# Side-chain changes in a nanobody against an EF-hand protein

An acidic protein surface is a demanding partner, because its carboxylates give up water when buried and need other polar groups in exchange. The site considered here, on EF-hand calcium binding domain 2 from Percomorphaceae, combines glutamate-rich helices with an extended, largely polar N-terminal segment. The binder is a nanobody of 121 residues. Nothing described here has been made or assayed, and all structures and effects on binding are predictions.

Target sequence: MAENTSTAVSDVHKKIKAAFEAFDYQSNSTVDVREIGTIVYSLGCFPSRTELHDFLTEVGEDHTGCVHLDRFLPAMTEVLMENRFPPVSEVTLLQAFEVLDKEKKGYLESEELTKYLTQEASNKIKQKNNK

Starting nanobody: QVQLVESGGGLVQPGGSLRLSCAASGIDIRGSSAGWYRQAPGKQRELVARSSRNGYTNYADSVKGRFTISRDNDKSTVYLQMNSLKPEDTAVYYCNIGYINGDRDDYWRSWGQGTQVTVSS

Modelled complex:
């Protein structure tokens, strides 16, 4: 199966730069490496902990613990264009709920669901059930 | 036009090895990202191995230490060496090439047709 995709690179770069610049407090085209996860999530990507670690290793940080835009931009462009870290689907969230509720307790633990699931996904599950 | 053709799949016993090849035509793989994905029946396609345009490689946890992605730019070919194969590795394997064309403000991602790998006794 072969498919080709064409997308405007300049539009993607603008999104990435804007998200990066929100954390570039020194206005020197760097951000603290600890902020990169938040930047990635703000761009609509949801890597696992291992995936984020691998991404950070690919991008690299300098000796002061900062990531430079010149290294971040090309790597993040590939992430978006390859759709490497897609959001968790509703089907996946429902499957995870069913695993947690193996005994069909109908439970509970709405507090635990809040910890493990996004509020949006939880609301969608409740809305479907109230119909 | 870009075409990717995978080969090298087949039936192999557990613990065996295969080398997959992805011959690319119509595209220069120098400066491209490359990857191997696999899809088992009823599952989503998952990344197995990738090589960034700068040569940085990533592997799925399930294949680290067993699989190696490589390429030969002169032959326009991307490889996946698969060692210590397990039944869980059974899937159709697809290669993927991604290219960013800054001069045309464009990004292309092309996929091959897939090659079956079956690991069973």

Numbering is sequential along each chain and follows no antibody scheme. Each variant is built on the running best, initially the starting nanobody, and compared with it. All changes are in the binder.

## R53T and R109L

In CDR2, Arg53 lies against target Glu78. In CDR3, Arg109 contacts target Glu82, hydrogen-bonds to its backbone, and pairs backbone to backbone with target Thr5. With threonine and leucine in their places, the variant ranks about level, and the starting design stays. Thr53 hydrogen-bonds to Glu78, while Leu109 keeps the Thr5 pairing and still touches Glu82, so the two charges together seem dispensable at this stage.

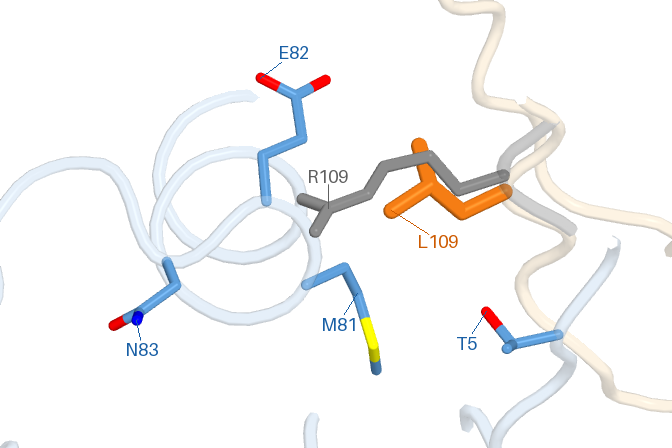
R109L beside target Thr5, Met81 and Glu82, with the old side chain gray, the new one orange and the target's residues blue. Dashes in these pictures mark polar contacts in a single prediction; only those that persist from model to model count as bonds in the text.

## R50N and R109G

Arg50 in CDR2 forms salt bridges with target Glu58, Glu78 and Glu82, but sits near the like charge of target Arg84. It becomes asparagine, and Arg109, beside target Thr5 and Glu82, becomes glycine. Computed binding is essentially unchanged, and neither change is kept. The nanobody docks differently, with Asn50 against target Phe23 and Gly109 grazing target Tyr41. The tie therefore says little about what the arginines contribute in the original arrangement.

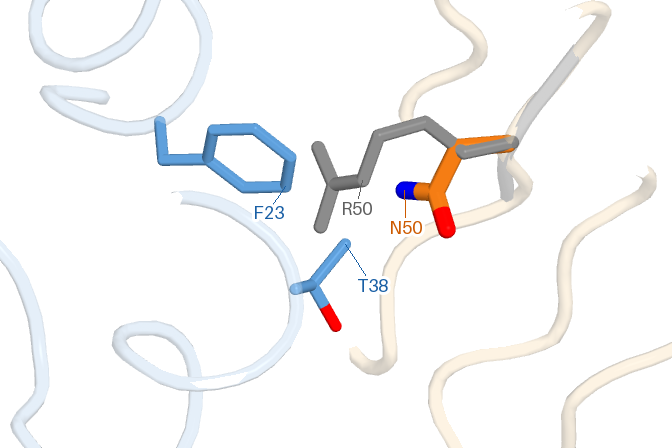
R50N with target Phe23 and Thr38, the old binder superposed on the new pose.

## S52Y and Y56E

Ser52 and Tyr56, both in CDR2, rest against target Glu58, and Tyr56 also meets target Thr57. Replacing them with tyrosine and glutamate sends computed binding up, and this variant becomes the running best. The nanobody settles into a shifted position, with Tyr52 against target Glu78 and Arg84. Glu56 forms a salt bridge with Arg84, though it lies near the like charge of target Asp54. Binder Arg50 loses its bridges to Glu58 and Glu78 but escapes Arg84. A better accommodation of that target arginine may explain the gain, although the two changes cannot be separated.

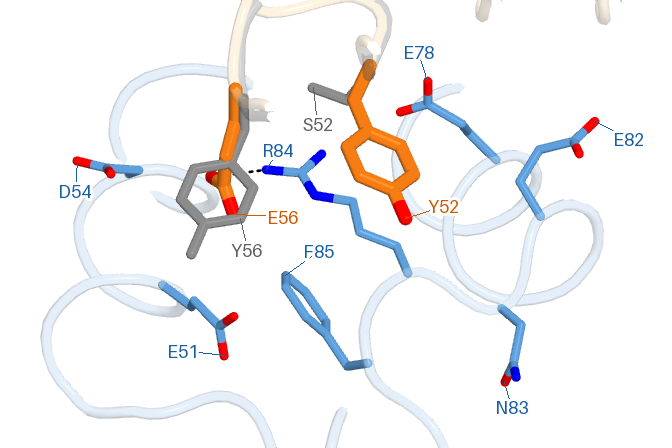
S52Y and Y56E near target Asp54, Glu78 and Arg84, the old binder superposed on the new pose.

## N54D and G98A

Asn54 in CDR2, which touches target Glu58, becomes aspartate, and Gly98 in CDR3, at the fringe of target Glu82, becomes alanine. The variant ranks worse and is dropped. No reliable complex emerges, but repulsion between the new carboxylate and Glu58 is plausible, as is crowding by the added methyl group.

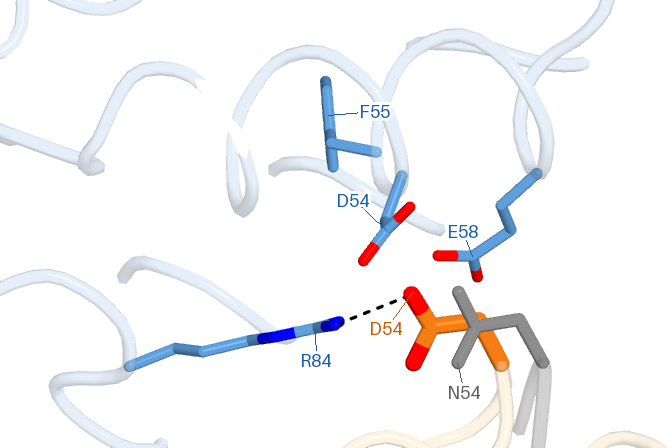
N54D with target Asp54, Glu58 and Arg84.

## E56Y and D106T

Binder Glu56, between target Asp54 and Arg84, reverts to tyrosine. Asp106 in CDR3, which only brushes target Ser6 and Val9, becomes threonine. This pair ranks better and is carried forward.

Tyr56 lies against Arg84 and hydrogen-bonds to target Glu51, while Thr106 sits against target Ser6 and Thr7. On either side, backbone hydrogen bonds form from binder Asp105 to target Val9 and from binder Tyr107 to target Thr7. Threonine favors extended backbone and may steady this pairing, while tyrosine removes a negative charge near Asp54. Either could be responsible.

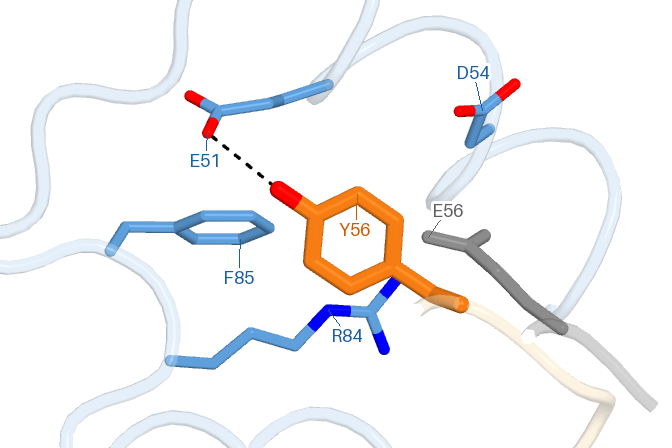
E56Y among target Glu51, Asp54 and Arg84.

## Y52Q and S110T

Tyr52 now contacts target Glu78, Glu82 and Arg84 and hydrogen-bonds to the Glu82 backbone, whereas Ser110 in CDR3 hardly reaches target Asn4. With glutamine at 52 and threonine at 110, computed binding falls sharply and the variant is discarded. Its placement is too uncertain to interpret. Loss of the broad aromatic ring is the likelier cause, though Thr110 may contribute.

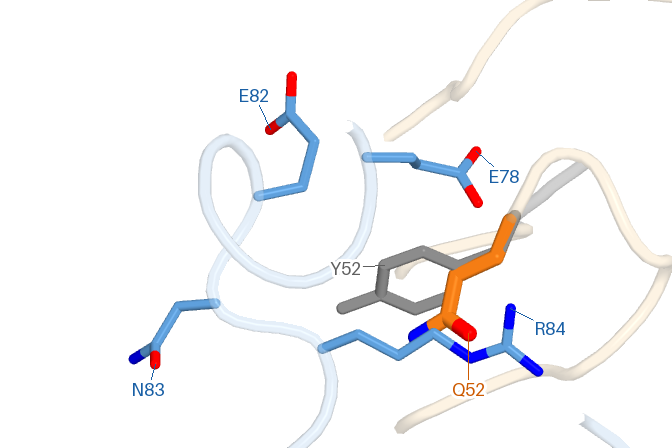
Y52Q with target Glu78, Glu82 and Arg84, the variant superposed on the earlier pose.

## Y52H and Y107K

Tyr52, against target Glu78, Glu82 and Arg84, becomes histidine. Lysine replaces Tyr107, which pairs with the backbone of target Thr7, covers target Met81 and hydrogen-bonds to Glu82. The result ranks far worse, and both tyrosines stay. The prediction offers no dependable complex. Histidine is shorter than tyrosine and lysine lacks a flat face to lay against methionine, so either may fit poorly.

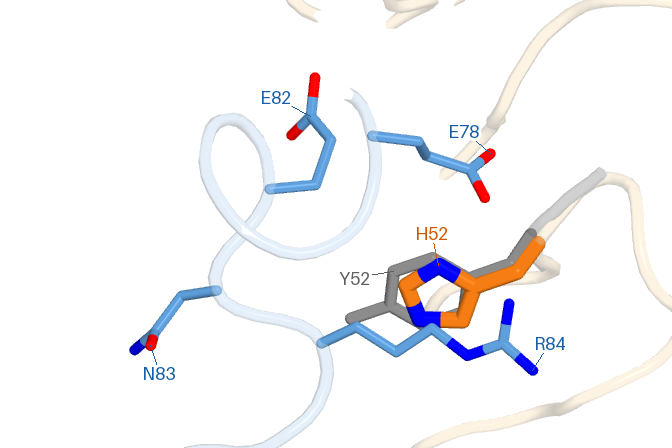
Y52H with target Glu78, Glu82 and Arg84, the variant superposed on the earlier pose.

## G98L and T106I

Gly98, marginally in contact with target Glu82, becomes leucine, and Thr106, against target Ser6 and Thr7, becomes isoleucine. Computed binding goes down, leaving the running best in place. Leu98 reaches target Glu78 and Glu82, but the nanobody moves and its CDR1 residue Ser33 loses contact with both. Ile106 only skims target Val9 and His13. The leucine may wedge the partners out of position, although its effect is not isolated.

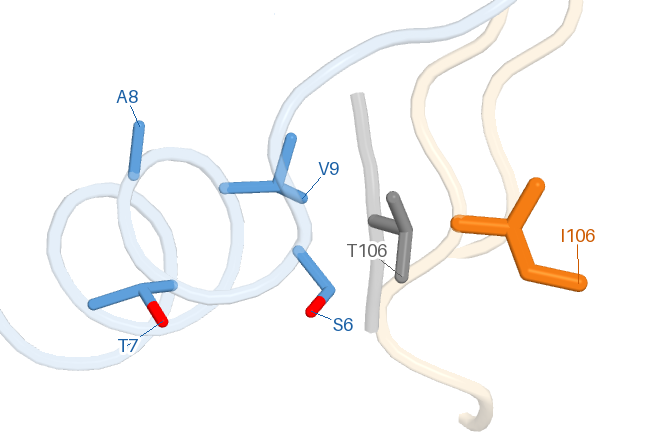
T106I beside target Ser6, Thr7, Ala8 and Val9.

## W108E

Trp108 in CDR3 leans on target Ser6. Glutamate in its place ranks better and gives a new running best. Glu108 keeps the contact and adds a hydrogen bond to Ser6, a small polar residue that probably suits a carboxylate better than a bulky indole. Elsewhere, binder Ile100 gains contact with target Pro74 and Thr77, while Thr106 leaves Ser6.

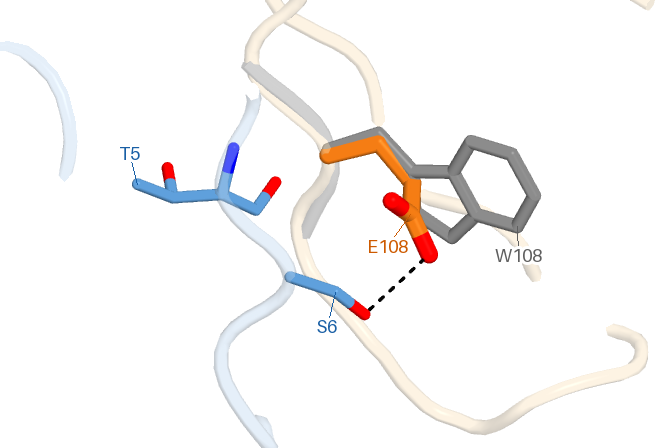
W108E beside target Thr5 and Ser6.

## Y52R

Tyr52, lying against target Glu78 and Arg84, is changed on its own to arginine. Computed binding drops steeply, and tyrosine is retained. Arg52 makes a salt bridge with Glu78, but it also brings positive charge close to Arg84, and the nanobody shifts so that its Ser33 leaves target Glu78 and Glu82. Together with the glutamine and histidine variants, this suggests that the position favors a large, neutral ring able to lie against either charge.

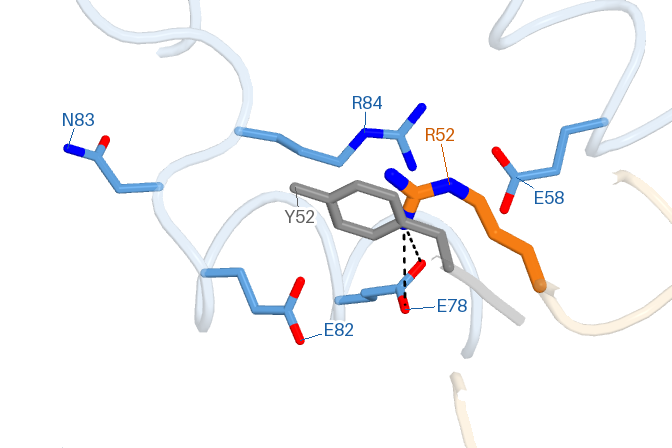
Y52R among target Glu58, Glu78, Glu82 and Arg84.

## E108I

Glu108, hydrogen-bonded to target Ser6, becomes isoleucine. The variant ranks worse and is set aside. Ile108 still touches Ser6 but cannot hydrogen-bond through its side chain, which likely accounts for the loss.

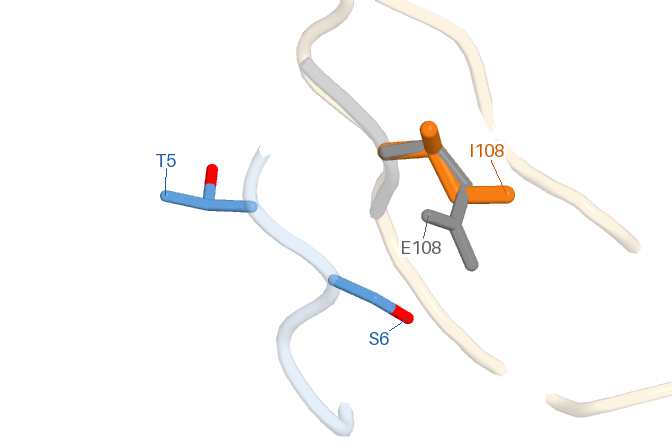
E108I beside target Thr5 and Ser6.

## T106P

Proline replaces Thr106, which rests on target Thr7. A large fall in computed binding follows, so threonine stays. The complex cannot be modelled with confidence. Proline restricts the backbone and may distort the stretch in which binder residues 105 and 107 pair with the target.

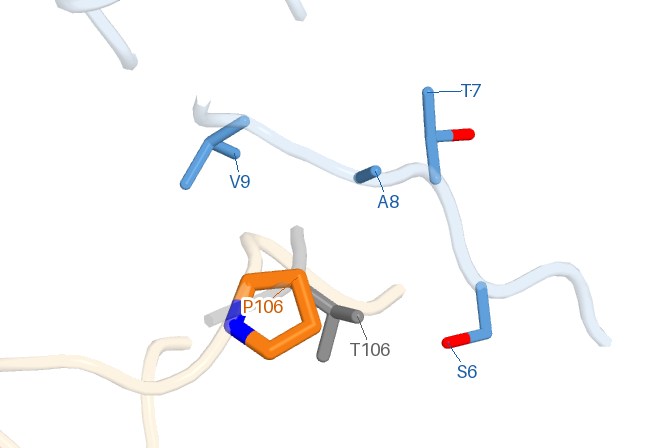
T106P with target Ser6 through Val9, the variant superposed on the earlier pose.

## Y107M

Tyr107, which pairs with target Thr7 and contacts target Met81 and Glu82, becomes methionine. This variant ranks far below the running best and is not kept. No trustworthy placement is found. Methionine, like lysine earlier, lacks both the ring that covers Met81 and the hydroxyl suited to Glu82, so hydrophobicity alone appears insufficient.

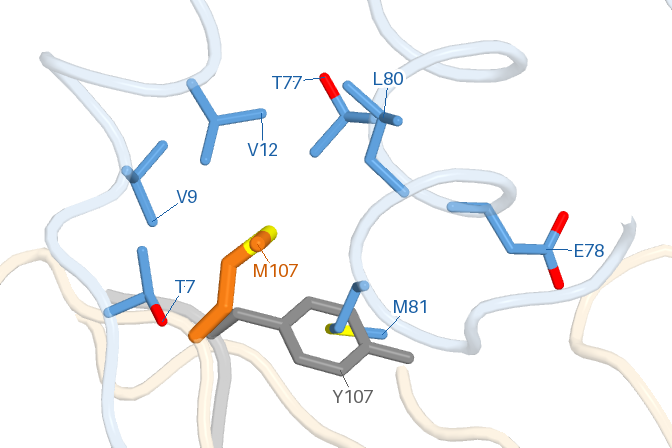
Y107M with target Thr7, Val9, Glu78 and Met81.

## E108L

Leucine takes the place of Glu108, the hydrogen-bond partner of target Ser6. Computed binding goes down, and glutamate remains. Leu108 touches Ser6 without bonding to it. Since tryptophan, isoleucine and leucine all rank below glutamate, the preference seems to concern polarity more than shape.

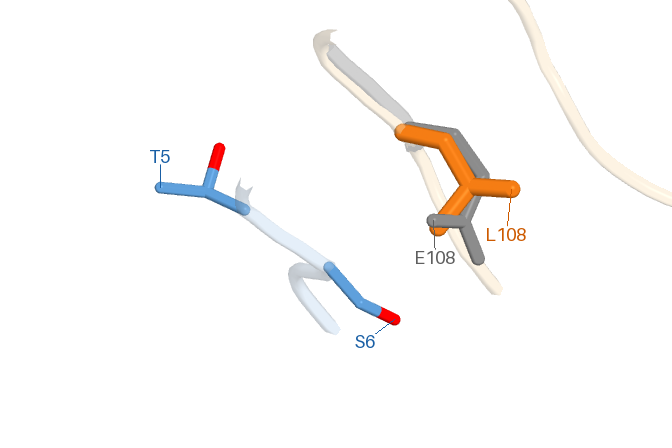
E108L beside target Thr5 and Ser6.

## R53Y

Arg53 lies against target Pro74 and Glu78, and its backbone hydrogen-bonds to Glu78. Tyrosine here ranks much worse and is rejected. Tyr53 keeps the same contacts, so they do not explain the result. The nanobody does move, parting its Arg50 from target Glu82 and its Ile100 from Pro74. Because the earlier variant carrying Thr53 held level, the rigid ring may matter more than the lost charge, though that variant had a different background.

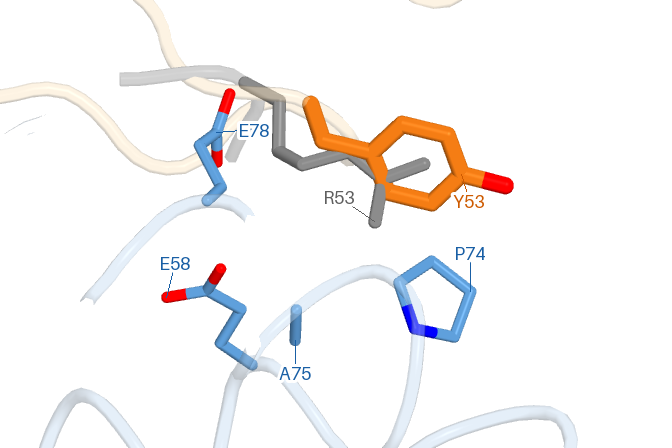
R53Y near target Glu58, Pro74 and Glu78.

## G98Y

Gly98, at the edge of target Glu82, becomes tyrosine. Computed binding goes down markedly, and glycine is kept. The model gives no credible docking arrangement. Lack of room is a reasonable inference, consistent with the losses seen when alanine and leucine accompanied other changes.

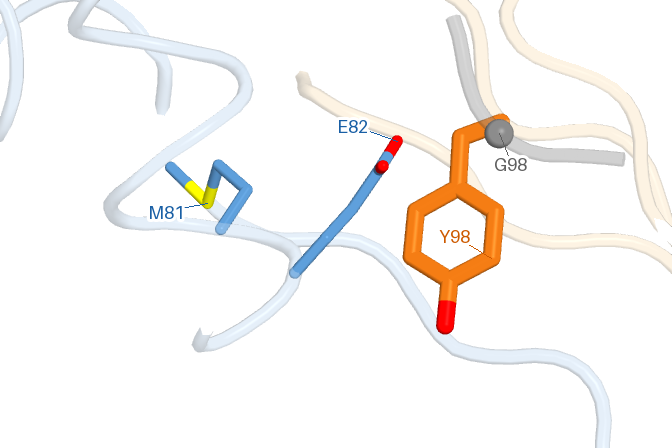
G98Y with target Met81 and Glu82.

## N54S

Binder Asn54, in contact with target Glu58, is shortened to serine. The variant ranks better and takes over as the running best. Ser54 hydrogen-bonds to Glu58, and binder Ser33 gains a hydrogen bond to target Glu78. A small neutral donor seems to suit this carboxylate, in keeping with the poorer showing of the aspartate-containing variant.

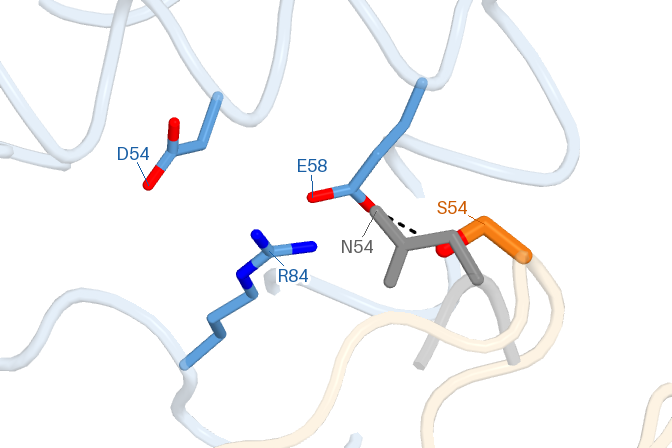
N54S with target Asp54, Glu58 and Arg84.

## The resulting design

The best design overall carries S52Y, N54S, D106T and W108E, with position 56 back at its original tyrosine. It ranks far better than the start, and its interface is predicted with confidence.

Final nanobody: QVQLVESGGGLVQPGGSLRLSCAASGIDIRGSSAGWYRQAPGKQRELVARSYRSGYTNYADSVKGRFTISRDNDKSTVYLQMNSLKPEDTAVYYCNIGYINGDRDTYERSWGQGTQVTVSS

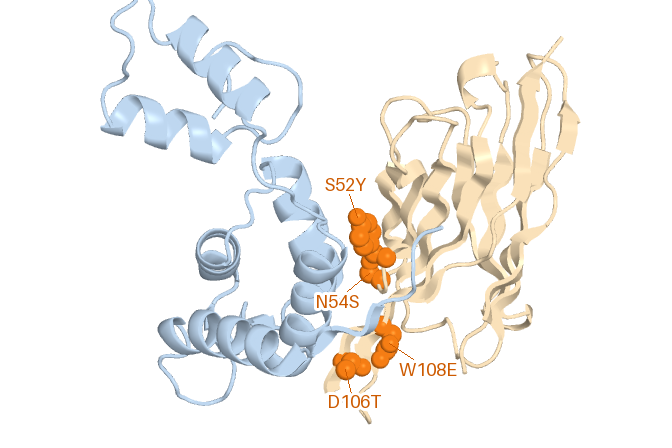
The whole final complex, with the target pale blue, the binder pale orange and side chains that differ from the start as orange spheres.

## What the target asks of a binder

Along the target's N-terminal segment, the predictions favor an extended CDR3 whose residues 105, 107 and 109 pair through their backbones with target Val9, Thr7 and Thr5. Tyrosine is preferred at 107, against target Met81 and Glu82, and glutamate at 108, where it bonds to target Ser6. Threonine suits 106, although it was introduced alongside another change.

On the helical face, the predictions favor tyrosine at 52, against target Glu78 and Arg84, and a small hydrogen-bond donor at 54 for target Glu58. The modelled interface also uses binder Tyr56 against Arg84, Arg53 against target Pro74 and Glu78, Ser33 bonded to Glu78, and Arg50 and Arg109 in salt bridges with Glu82.

The changes they disfavor are proline at 106, aliphatic side chains at 108, loss of the ring at 107, tyrosine at 53, bulk in place of Gly98 and, less certainly, an acid at 54. Although the surface is acidic, positive charge at 52 is also predicted to weaken binding, probably because target Arg84 sits among the glutamates.